Client: The target is a bacterial PadR family transcriptional regulator: MAAPKNKGYRHLPAFILLAAAQAPGHGADLLARIRSLLPEASLDSGAVYRTLNALEREGELAATWDTAGPGPARKVYRLTPPGWERLDFWRADIAHRLTLLGRFLEAASNVQAARPGPQTDAAPSGESARI

The starting minibinder is: SSSLPPAEQVEILIEVVRVAYNKTKAKKEAGGGDDADDYDNKLKMLKRVSKALKKAAKGGEAEQKEAVLRALLILLLIYF

Backbone model:
Amino acid sequence: MAAPKNKGYRHLPAFILLAAAQAPGHGADLLARIRSLLPEASLDSGAVYRTLNALEREGELAATWDTAGPGPARKVYRLTPPGWERLDFWRADIAHRLTLLGRFLEAASNVQAARPGPQTDAAPSGESARI
Amino acid sequence: SSSLPPAEQVEILIEVVRVAYNKTKAKKEAGGGDDADDYDNKLKMLKRVSKALKKAAKGGEAEQKEAVLRALLILLLIYF
Repeated sequence: MAAPKNKGYRHLPAFILLAAAQAPGHGADLLARIRSLLPEASLDSGAVYRTLNALEREGELAATWDTAGPGPARKVYRLTPPGWERLDFWRADIAHRLTLLGRFLEAASNVQAARPGPQTDAAPSGESARI
Repeated sequence: SSSLPPAEQVEILIEVVRVAYNKTKAKKEAGGGDDADDYDNKLKMLKRVSKALKKAAKGGEAEQKEAVLRALLILLLIYF
């Protein structure tokens, strides 16, 4: 049963897989790498660990227990071969979505440039270099 | 390649984020219940992005480019 589209974080698995591809790490290490890329992110640990558990269950991450440090044992996550394949899927999906967003921003900018204003000497941008 | 100046991209994204914030807030108030924490986190991220974009609007081109990229990544994290 799939969750509704506006629940959770649609691309959180992609960012977690990216973080794990950089190096193996604990959940906290992976979250820190995500925050380094996205300082504005506000992700509670529950959402991150639920996503980590799902990725491990699906075989995209593998975990081993790290008992060497002080305190309780913690899982170290690493990317698996299926995880590398899934990361490439997300890379392509995100690249496609960024292309669509870029086309939207260009179209919106053309509409704004064509808007009547106090006095603009900007060339009309209604002509696009479309094929 | 995009020919939009970064300052224009910032201004457009300020409006996009404002609309996204208002829609998410309306969904939170209509839905309630188990979704409240998810909506609260999304609203917080959108507010932080809006603040960063408004600050970048007063800054130079490099700051504007960086703010645009981070805003797009946050929107991808939340929605796309």

Consultant: All structures and binding outcomes here are computed predictions, and none has been measured.

Client: The binder's Asn41 hydrogen-bonds to target Ser42, and its Ile78 grazes target Gly8. What does N41Q/I78T do to target engagement?

Consultant: It is predicted to weaken it. The variant has no reliable bound structure. Disturbing the Ser42 hydrogen bond may contribute, but neither mutation can be blamed alone.

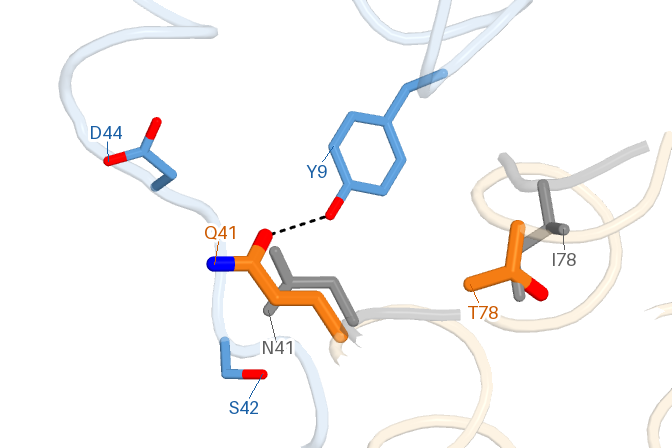
N41Q/I78T near target Tyr9, Ser42 and Asp44, with old side chains gray, new ones orange and target residues blue. The close-ups each come from a single predicted structure, whose polar contacts are dashed; the discussion ignores those that don't recur across predictions.

Client: Met45, in the binder's second helix, rests against target Tyr9, Ala41 and Ser42. How does M45Y affect the favorability of binding?

Consultant: Predicted favorability falls sharply. No trustworthy pose emerges, but a rigid aromatic ring may be too bulky for this spot against the target's loops.

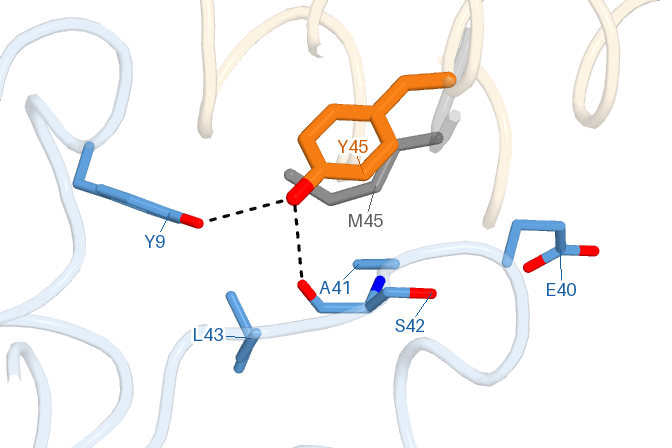
M45Y with target Tyr9 and Glu40 through Leu43.

Client: What affinity change is expected if that same methionine is replaced in M45V?

Consultant: A predicted decrease, so the starting design remains the incumbent. The pose is again uncertain. Valine perhaps gives up methionine's reach and offers nothing in return.

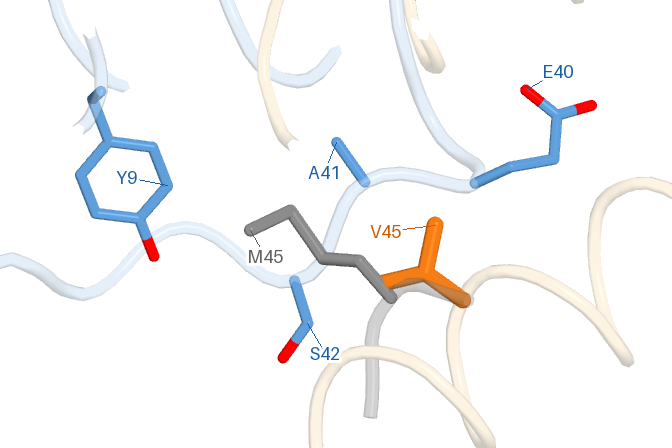
M45V with target Tyr9, Glu40, Ala41 and Ser42.

Client: And M45T: good or bad for binding?

Consultant: Neither, as modelled, so methionine stays. Thr45 touches target Ala41 and hydrogen-bonds to the backbone of target Ser42, though binder Glu8 and Arg48 lose hydrogen bonds. Threonine is shaped like valine, which suggests its hydroxyl compensates for lost packing.

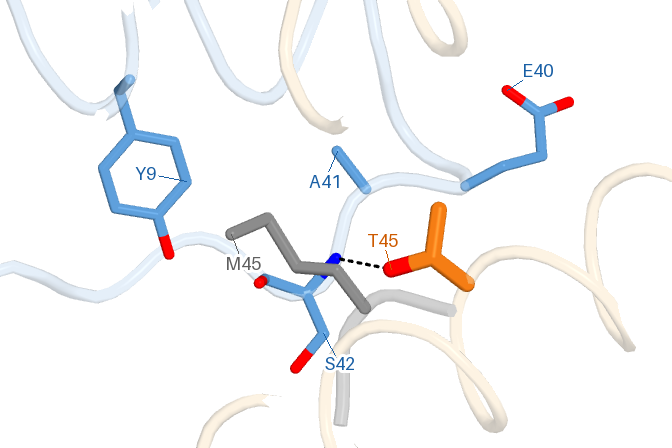
M45T with target Tyr9, Glu40, Ala41 and Ser42.

Client: Binder Tyr39 brushes target Asn6, and binder Asn41 has its bond to target Ser42. What does Y39N/N41L mean for engagement?

Consultant: Probably no change, by prediction, and neither is kept. Asn39 makes no lasting contact, and Leu41 only skims target Tyr9, Ser42 and Asp44. Binder Arg48 gains a hydrogen bond to that serine, possibly covering the loss.

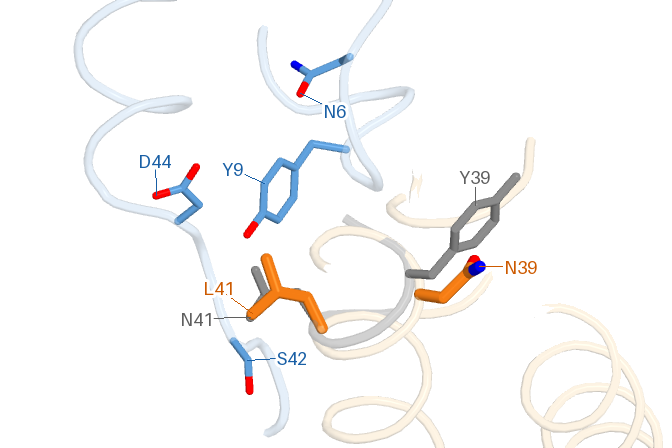
Y39N/N41L with target Asn6, Tyr9, Ser42 and Asp44.

Client: Asp38, in the binder's second helix, lightly touches target Lys7, Gly8 and Tyr9. How does favorability respond to D38F?

Consultant: It goes up in the prediction, making this the incumbent. Phe38 lies against target Asn6, Gly8 and Tyr9. The ring likely covers loop surface that a small, charged aspartate could not, outweighing a lost backbone hydrogen bond between binder Tyr79 and target Arg10.

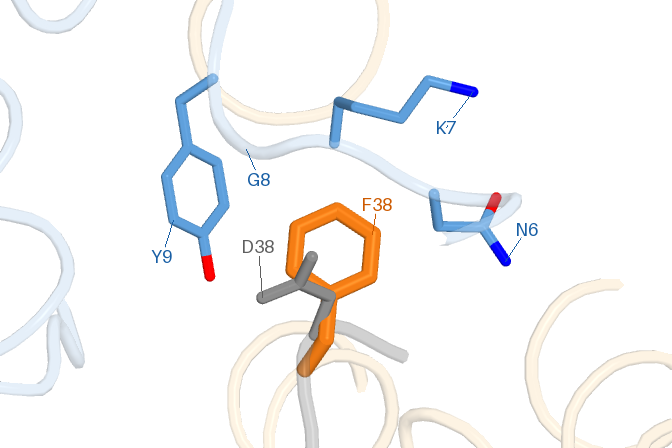
D38F with target Asn6, Lys7, Gly8 and Tyr9.

Client: Ser3, in the binder's opening loop, just reaches target Glu106. What is the expected affinity change for S3N?

Consultant: None to speak of, so serine stays. Asn3 makes the same faint contact, apparently an even trade between small polar groups.

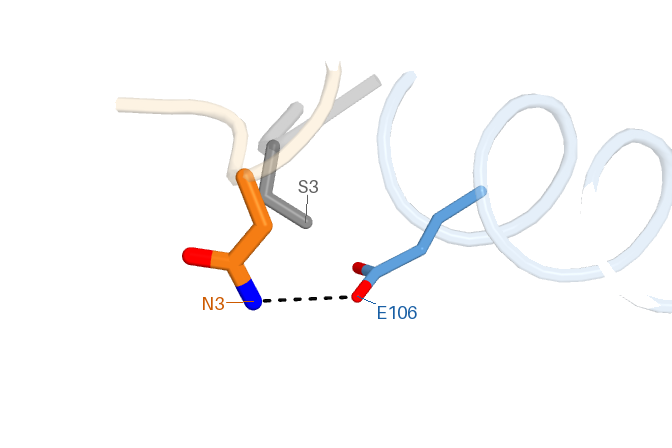
S3N with target Glu106.

Client: Val49, in the binder's second helix, sits against target Glu40. Is V49I good or bad?

Consultant: Neither, as computed, and it is set aside. Ile49 meets the same glutamate, while packing elsewhere shows both gains and losses. Extra hydrocarbon presumably offers little to a charged neighbor.

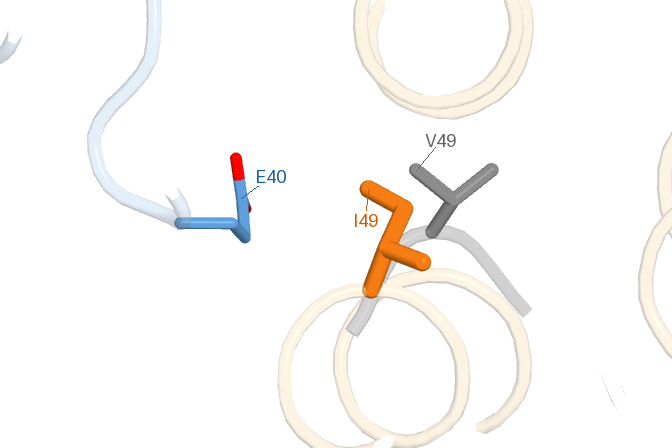
V49I with target Glu40.

Client: Binder Leu4 leans on Leu105, Glu106 and Ser109 of a target helix. What is the consequence of L4F for engagement?

Consultant: No change is predicted, so leucine stays. Phe4 covers the same residues, though binder Leu73 loses its packing with target Phe15. This patch seems to accept either hydrophobic shape.

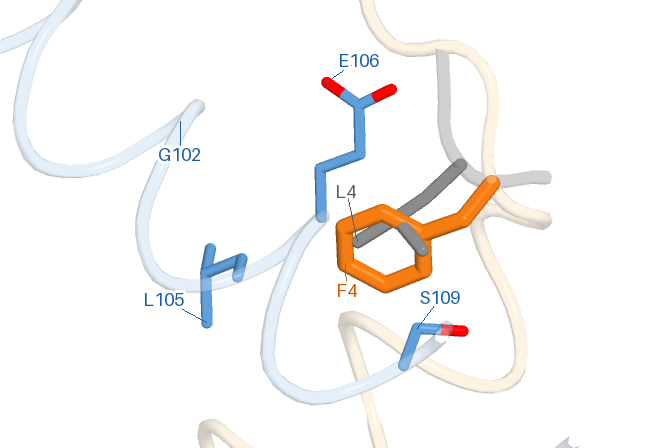
L4F with target Gly102, Leu105, Glu106 and Ser109.

Client: Ile12, in the binder's first helix, contacts target Leu105 and Ser109. How does I12V affect favorability?

Consultant: Modelled favorability is essentially unaffected, and the incumbent stands. Val12 keeps only the contact with target Leu105, suggesting that reaching the serine matters little.

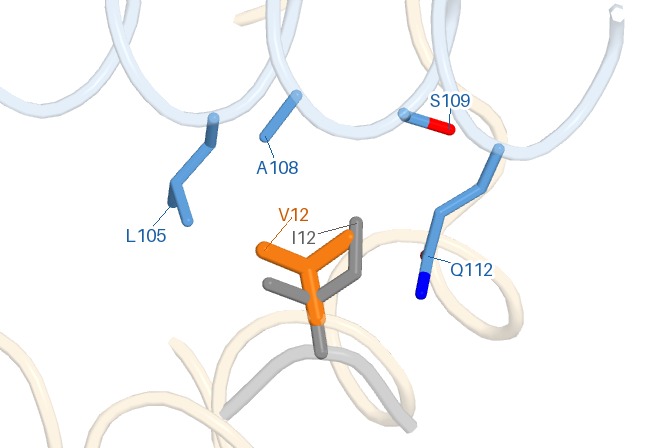
I12V with target Leu105, Ala108, Ser109 and Gln112.

Client: The binder's terminal Phe80 makes backbone hydrogen bonds to target Arg10 and His11 and rests on target Leu101. What happens to affinity with F80D?

Consultant: An increase is expected, and F80D joins D38F in the incumbent. Asp80 merely grazes target Arg10. Binder Leu76 gains packing against target His11 and Ile94, but other contacts disappear, so the contacts don't clearly explain the gain. An acid may suit the nearby target Arg10 and Arg97.

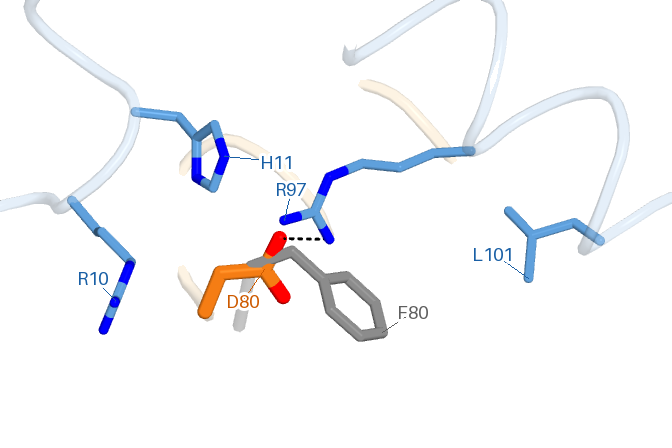
F80D with target Arg10, His11, Arg97 and Leu101.

Client: Binder Glu8 now only skims target Ser109, as binder Ala52 does target Glu40. Good or bad for binding: E8H/A52L?

Consultant: Neither, by prediction, and the pair is dropped. His8 has no stable partner, and Leu52 still hardly reaches target Glu40. Both positions look peripheral.

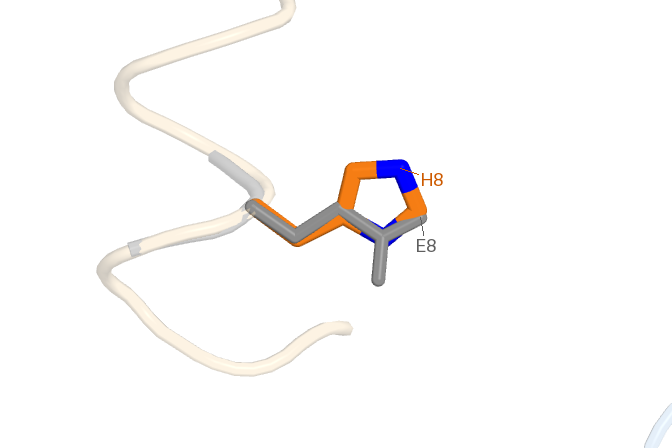
E8H, with the old binder laid onto the new pose and no target residue close enough to draw.

Client: Binder Val17 has no consistent target contact, and binder Tyr79 brushes target Arg10 and His11. What do you predict for engagement with V17A/Y79K?

Consultant: Probably no change, so neither is carried forward. Ala17 also lacks a steady contact. Lys79 forms a backbone-to-backbone hydrogen bond with target Arg10, while binder Asp35 loses its salt bridge to target Lys7. These effects may cancel.

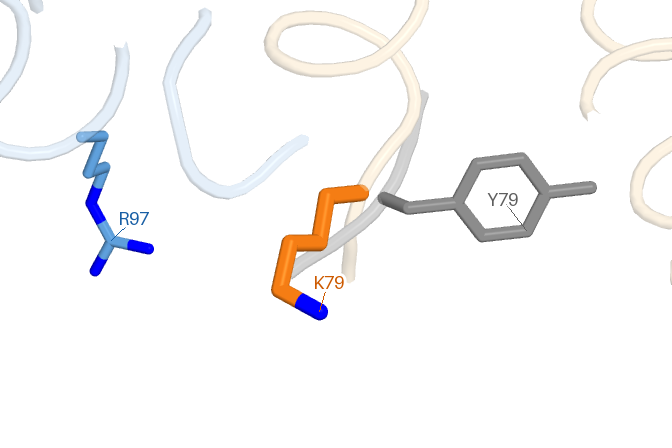
Y79K with target Arg97.

Client: Back to binder Val49, which lies against target Glu40. How is favorability affected by V49T?

Consultant: Computed favorability goes up, giving a new incumbent. Thr49 touches the glutamate only lightly. Binder Leu77 gains packing with target Tyr9, and binder Ile74 loses it with target Ala41. Since isoleucine brought no benefit, a polar group may be a better neighbor for the carboxylate, although no hydrogen bond appears.

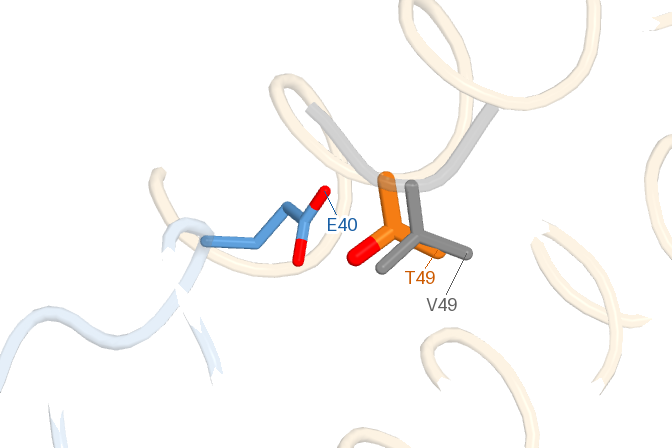
V49T with target Glu40.

Client: Binder Ala52 is just within reach of that same glutamate. What affinity change is expected for A52S?

Consultant: Practically none, so alanine stays. Ser52 does hydrogen-bond to target Glu40, but such a bond may only replace those both groups made with water.

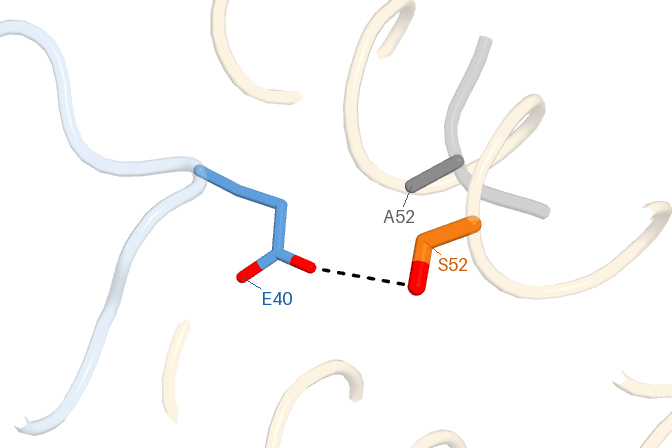
A52S with target Glu40.

Client: Binder Ile12 now only grazes target Leu105, and Leu72, in the binder's third helix, rests on target Leu101. Is I12L/L72K good or bad?

Consultant: Good for predicted binding, and both enter the incumbent. Leu12 packs against target Leu105 and Ser109, and Lys72 against target Leu98 and Leu101. Binder Leu4, Leu13 and Tyr79 also gain contacts. Lysine's hydrocarbon stem can cover leucines while its charge stays in water, but this round cannot divide the credit.

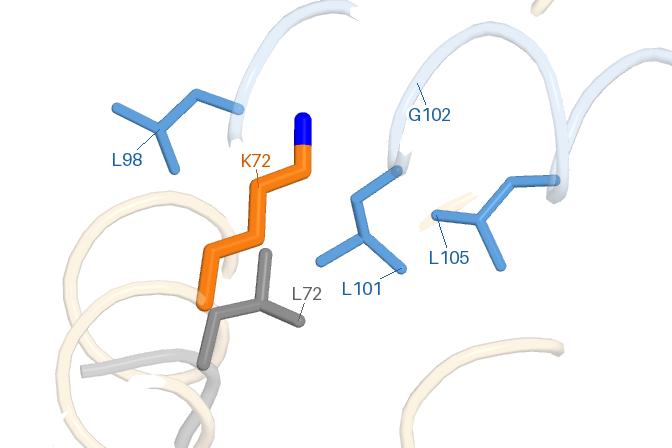
L72K with target Leu98, Leu101, Gly102 and Leu105.

Client: Binder Leu12 has those contacts with target Leu105 and Ser109, while binder Gly31 has none that persist. What does L12A/G31A do to engagement?

Consultant: The prediction is about the same, so the incumbent holds. Ala12 only brushes target Leu105, and Ala31 finds no partner. Bulk at binder position 12 seems dispensable, which hints, without proof, that Lys72 mattered more in the previous round.

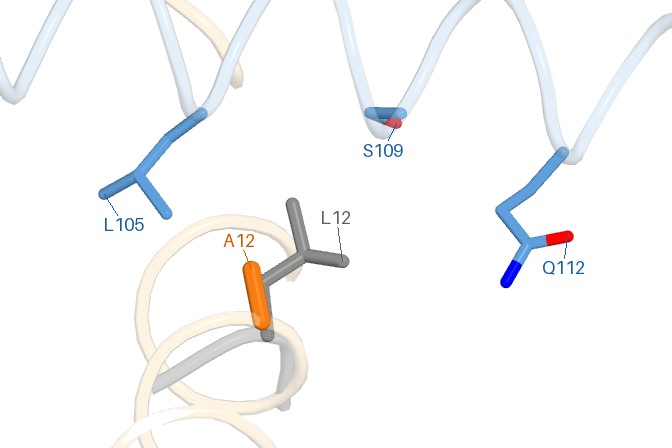
L12A with target Leu105, Ser109 and Gln112.

Client: Which design is best overall?

Consultant: The one carrying I12L/D38F/V49T/L72K/F80D, predicted to bind far better than the start: SSSLPPAEQVELLIEVVRVAYNKTKAKKEAGGGDDADFYDNKLKMLKRTSKALKKAAKGGEAEQKEAVLRAKLILLLIYD

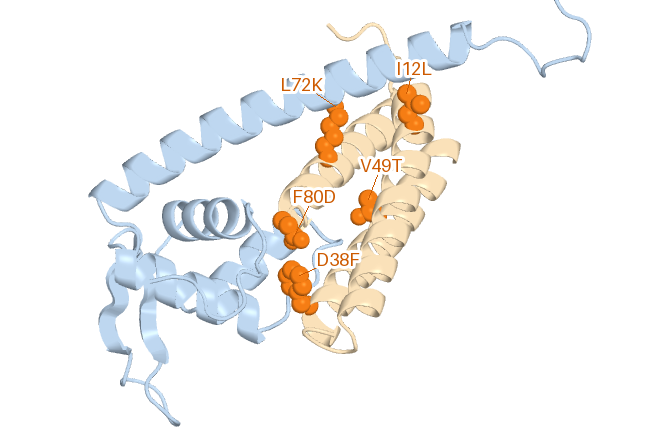
The final complex, with the target pale blue, the binder pale orange and side chains that differ from the start as orange spheres.

Client: What does this target want from a binder?

Consultant: The predictions favor a hydrophobic third helix, with binder Leu73, Ile74, Leu76 and Leu77 covering target Leu12, Phe15, Leu38 and Leu98, beside a salt bridge from binder Arg70 to target Glu40. Those positions were never varied, so their importance is inferred from structure. Binder Leu4, Leu12 and Leu13 cover target Leu105, with some latitude in size at positions 4 and 12, and lysine fits at binder position 72.

Against the target's loops, the predictions favor a binder with an aromatic ring at 38, flexible methionine at 45 (threonine is tolerated), small polar threonine at 49 and aspartate at 80. They argue against tyrosine or valine at 45 and against the N41Q/I78T pair, and they show no reward for extra bulk or an added hydrogen bond beside target Glu40.